# Side-chain changes in a nanobody against a bacterial nucleotidyl transferase domain protein

The target was a bacterial polymerase nucleotidyl transferase domain-containing protein.

Target sequence: MKNRYDRFLTDKERKGLQLFSHQLRQLLGDELQEIELFGSKVRGDSDQESDIDILIIVKSKDWRIHEEICGLAADINLDYDCNISPVIYSQEEYGKNRYFRTLFIQYIEREGIPL

Starting nanobody, numbered sequentially: QVQLQESGGGLVQPGGSLRLSCAASGSISSLYIMGWYRQPPGKQREWVATITRYGYTNYADSVKGRFAISRDNAKNTVYLQMNDLKPEDTAVYYCNARRGAVDSWGQGTQVTVSS

All structures and binding outcomes reported here were predicted computationally rather than measured.

## 1. Y32R

Y32R, in CDR1, probably impaired binding. The tyrosine had made no stable contact with the target, and the arginine variant could not be placed reliably, so contacts did not explain the decline. The starting design remained the running best.

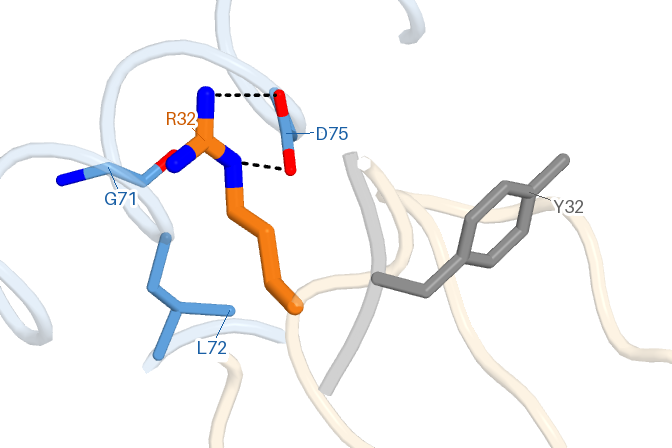
Y32R with target G71, L72 and D75, showing the old side chain in gray, the new one in orange and target residues in blue. Dashes in these pictures mark polar contacts in a single prediction; the text follows the consensus of the predictions, so the two can differ.

## 2. N58S

For the N58S variant, predicted affinity fell sharply. In CDR2, N58 had hydrogen-bonded to the backbone of target L27. The variant's pose was uncertain, but the shorter serine may have been unable to reach that backbone. The change was discarded.

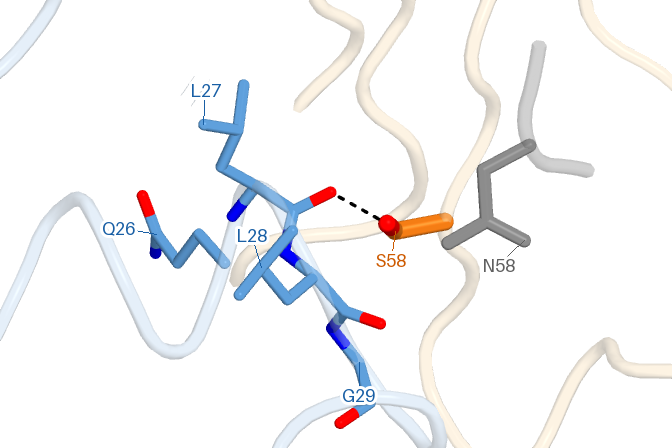
N58S with target Q26, L27, L28 and G29.

## 3. I33Y, T52Y and R53Y

This variant, built from the running best, was predicted to be much the weaker binder and was dropped. In CDR1, I33 had rested against target L27. In CDR2, T52 had hydrogen-bonded to target E68, and R53 had formed salt bridges with target E68 and D75. No dependable pose emerged, although added bulk and lost positive charge were plausible causes.

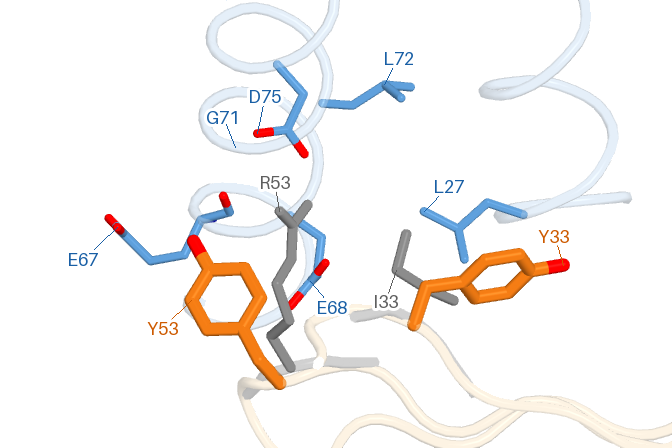
R53Y and I33Y, laid onto the earlier pose, with target L27, E68 and D75.

## 4. I33H, R99S and A101D

With I33H and the CDR3 changes R99S and A101D, computed affinity fell steeply. R99 had only grazed target D75 and D79, while A101 had lain against target Y80 and bonded through its backbone to target D79. The variant could not be positioned with confidence and was rejected. Losing a positive charge and adding a negative one beside these aspartates may have caused repulsion.

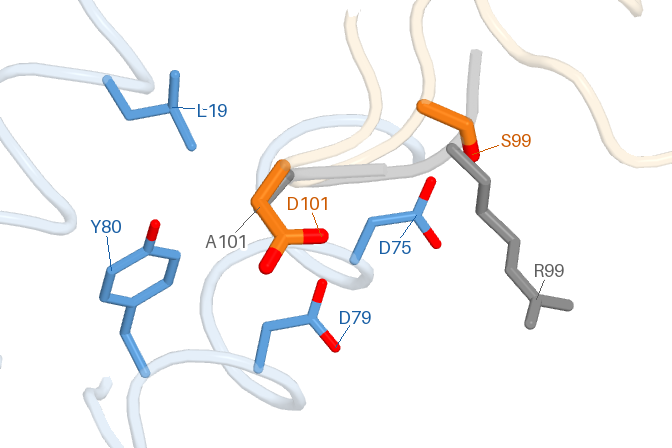
A101D and R99S with target D75, D79 and Y80.

## 5. Y32R, T52S and Y54L

With Y32R, T52S and Y54L together, predicted binding improved, and the variant became the running best. The pose shifted. R32 formed salt bridges with target E68 and D75 and lay against target G71 and L72, while binder R53 lost its bridge to D75.

Position 52 traded a hydrogen bond with target E68 for one with the target L27 backbone. In CDR2, Y54 had touched target W63, R64, E67 and E68, whereas the leucine sat against R64, I65 and E68. Since Y32R alone had been unfavorable, the smaller CDR2 residues may have let the arginine reach the acidic helix.

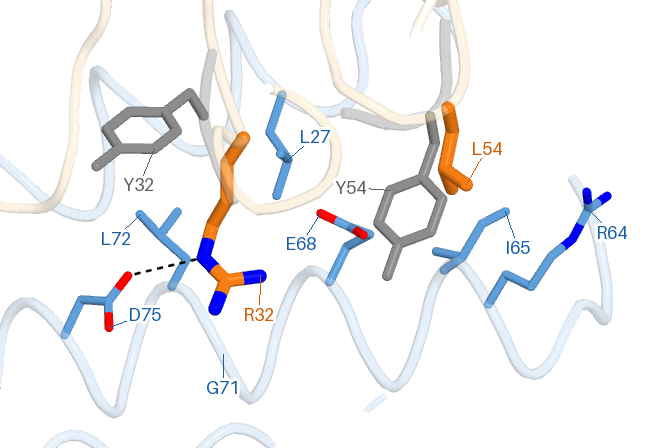
Y54L and Y32R, with the old binder laid onto the new pose, beside target R64, I65, E68 and D75.

## 6. N58S

Under N58S, modelled binding was essentially unaffected, and the asparagine stayed. N58 had by now bonded to the target Q26 backbone, whereas serine made no lasting contact. The contrast with trial 2 suggested that the shifted pose depended less on this position.

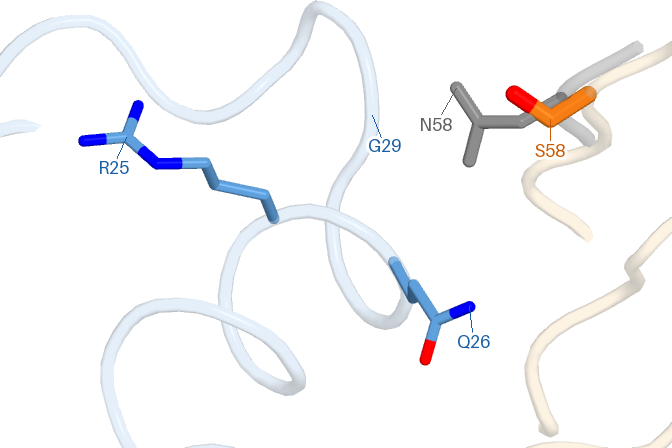
N58S with target R25, Q26 and G29.

## 7. R32H, G100E and A101F

R32H, G100E and A101F probably impaired binding severely and were not retained. Histidine was unlikely to replace the salt bridges from R32 to target E68 and D75. The CDR3 backbone at G100 and A101 had bonded to target Q23 and D79, a close approach that larger side chains might obstruct. Without a trustworthy pose, these explanations remained tentative.

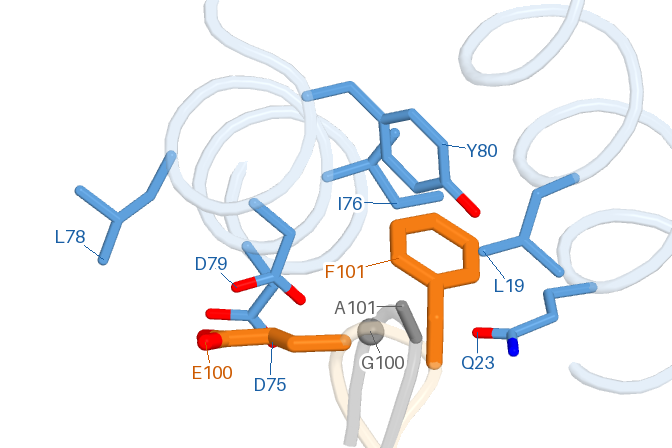
A101F and G100E, laid onto the earlier pose, with target Q23, D79 and Y80.

## 8. R53N

For the R53N variant, predicted affinity stayed about level, and the arginine was kept. A hydrogen bond replaced the salt bridge to target E68, and binder L54 gained contact with target L27. A positive charge at position 53 therefore appeared dispensable in this design.

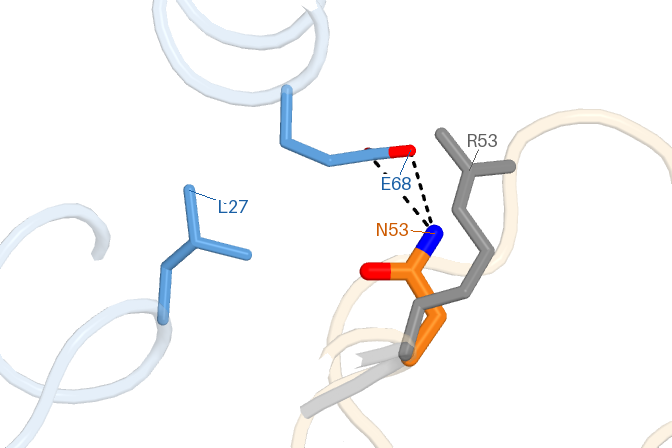
R53N with target L27 and E68.

## 9. Y56L

The Y56L variant was predicted to be the stronger binder and became the running best. The CDR2 tyrosine had contacted target L28 and E31. Leucine instead settled against target R64, I65 and E68, probably because its compact, nonpolar side chain fitted the isoleucine and the aliphatic stems of its charged neighbors.

Binder S52 switched from target L27 to a hydrogen bond with target E68, and framework Y37 gained one with target Q26. Binder R32 lost contact with target L72.

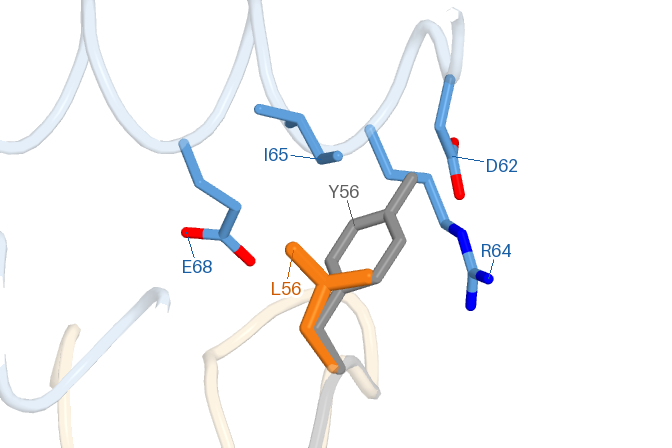
Y56L, with the old binder laid onto the new pose, beside target R64, I65 and E68.

## 10. I33L

When the binder was modified through I33L, its computed affinity held steady. Isoleucine had touched target Q23, and leucine also reached target L27. This extra nonpolar contact brought no clear benefit, so the running best was unchanged.

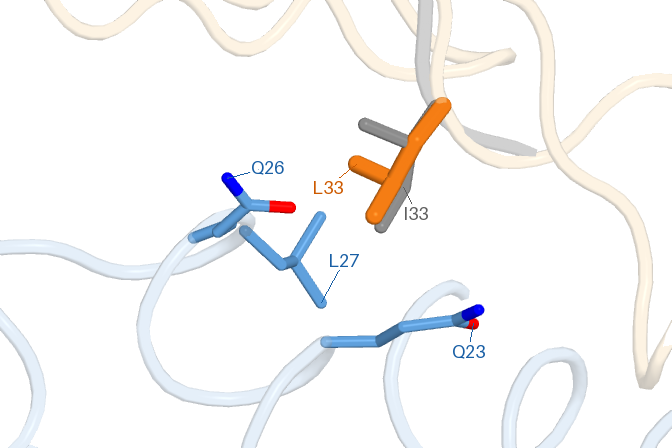
I33L with target Q23, Q26 and L27.

## 11. R53L, G55S and R99L

With R53L, G55S and R99L, predicted binding deteriorated markedly, and the variant was set aside. Position 53 kept its backbone bond to target E68, and CDR2 position 55 still only brushed the target. R99L, however, removed a salt bridge to target D75, while binder R98 and G100 lost hydrogen bonds to target Q26 and Q23, respectively. A loosened CDR3 was the likeliest cause, though no change was isolated.

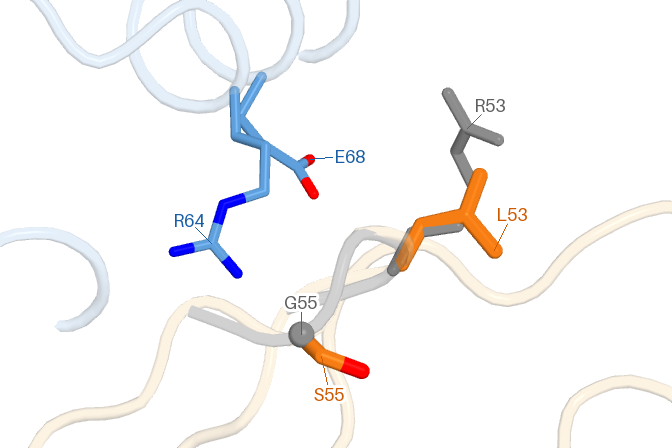
R53L and G55S with target R64 and E68.

## 12. R32Y, S52V and G55E

Under R32Y, S52V and G55E, modelled binding was far worse, and none was adopted. The pose was unresolved. Tyrosine could not reproduce the R32 salt bridge to target D75, nor valine the S52 hydrogen bond to target E68. The new glutamate may also have been repelled by target E68.

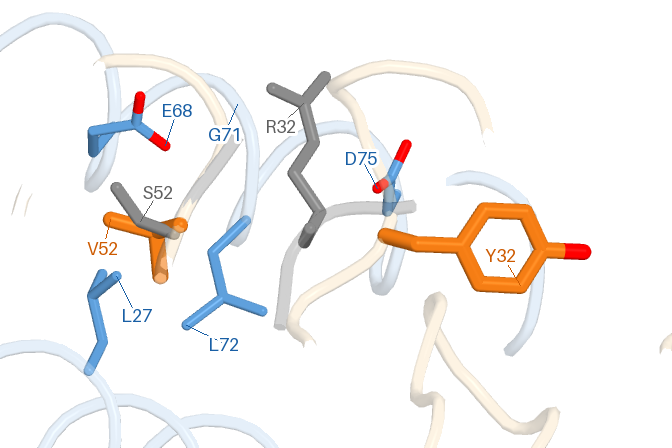
S52V and R32Y with target E68, G71 and D75.

## 13. R32Y, S52T and A101S

R32Y, S52T and A101S probably impaired binding, leaving the running best in place. T52 preserved the hydrogen bond to target E68, and S101 added one to target D79. Y32, however, made no persistent contact, and binder L54 lost a backbone bond to target R64. Although binder R53 regained its bridge to target D75, this apparently did not compensate for losing R32.

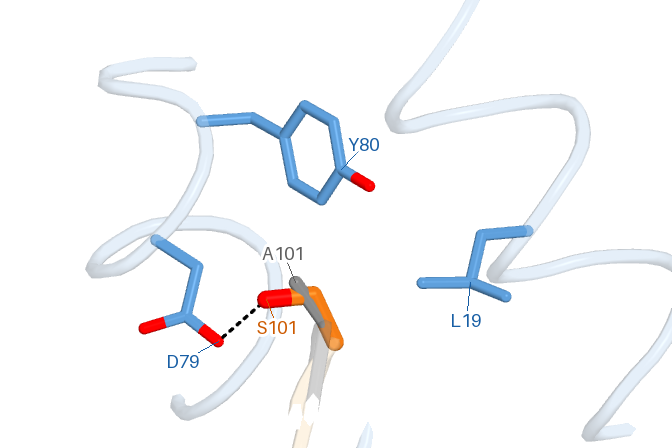
A101S with target L19, D79 and Y80.

## 14. I33L, N58T and R98T

For the variant with I33L, N58T and R98T, predicted affinity rose, making it the running best. L33 extended beyond target Q23 to L27 and L72. T58 gave up the asparagine's bond to the target L27 backbone but kept that to Q26 and added packing against L28. In CDR3, R98T sacrificed hydrogen bonds to target H22 and Q26.

Better coverage of the target's leucines may have outweighed these losses. Because I33L alone had been neutral, the gain seemed to require at least one other change.

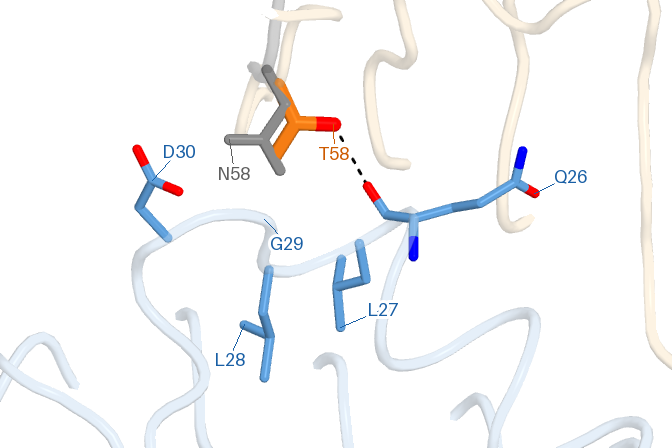
N58T with target Q26, L27 and L28.

## 15. T58S, V102G and D103E

This variant was predicted to be neither stronger nor weaker than the running best and was not carried forward. S58 retained the bond to the target Q26 backbone but no longer touched target L28, and binder L33 lost contact with target L72. Those contacts thus seemed inessential. CDR3 positions 102 and 103 had little or no contact before or after.

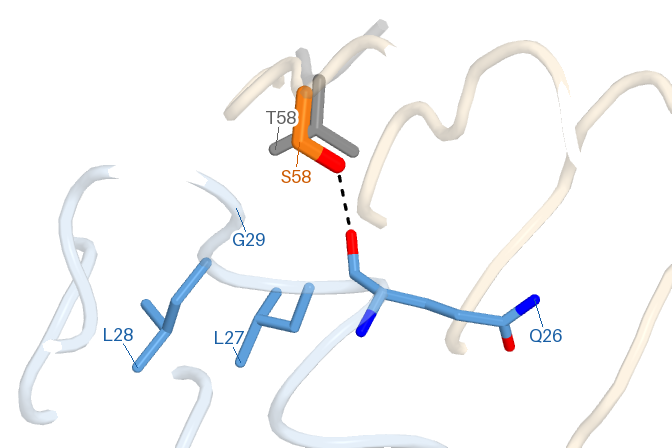
T58S with target Q26, L27 and L28.

## 16. R53K

With R53K, computed affinity held steady, and the arginine remained. Lysine lost the salt bridge R53 had made with target E67 but kept the backbone bond to target E68, again suggesting that this side chain contributed little.

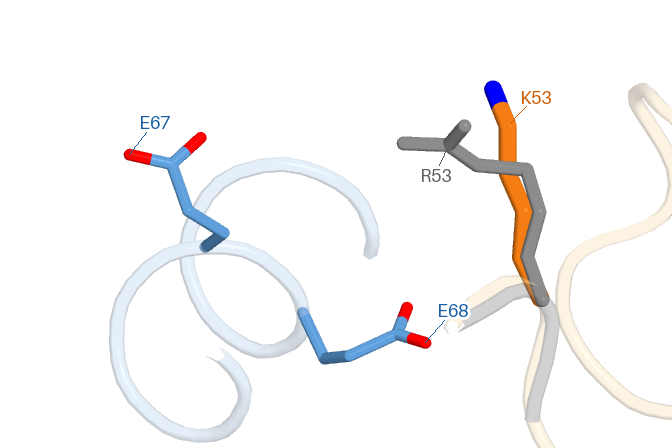
R53K with target E67 and E68.

## Best design and target preferences

The best design came from trial 14 and carried Y32R, I33L, T52S, Y54L, Y56L, N58T and R98T. It was predicted to bind far better than the start, with moderate confidence in the interface.

Final sequence: QVQLQESGGGLVQPGGSLRLSCAASGSISSLRLMGWYRQPPGKQREWVATISRLGLTTYADSVKGRFAISRDNAKNTVYLQMNDLKPEDTAVYYCNATRGAVDSWGQGTQVTVSS

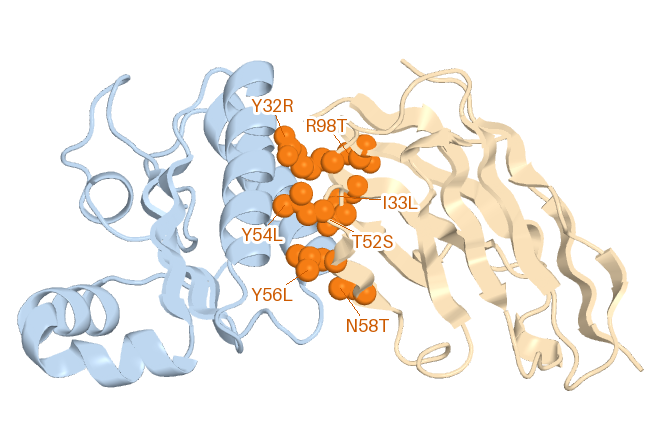
The final complex, with the target pale blue, the binder pale orange and side chains differing from the start as orange spheres.

The predictions favored positive charge facing target D75, supplied by binder R32 and R99, although R32 appeared helpful only alongside the CDR2 changes. They favored leucine over tyrosine near target R64, I65 and E68, most clearly at binder position 56 and more tentatively at 54. An aliphatic residue at binder position 33 suited target Q23 and L27, while small hydroxyl side chains at 52 and 58 suited target E68 and the Q26 backbone. Small residues at binder positions 100 and 101 accompanied backbone bonds to target Q23 and D79. Binder position 53 tolerated asparagine or lysine.

The predictions disfavored combinations that removed R32 or R99, placed acidic residues near target E68 or D79, or introduced bulky aromatics at binder positions 33, 52 or 101. These cautions rested on grouped changes rather than isolated ones.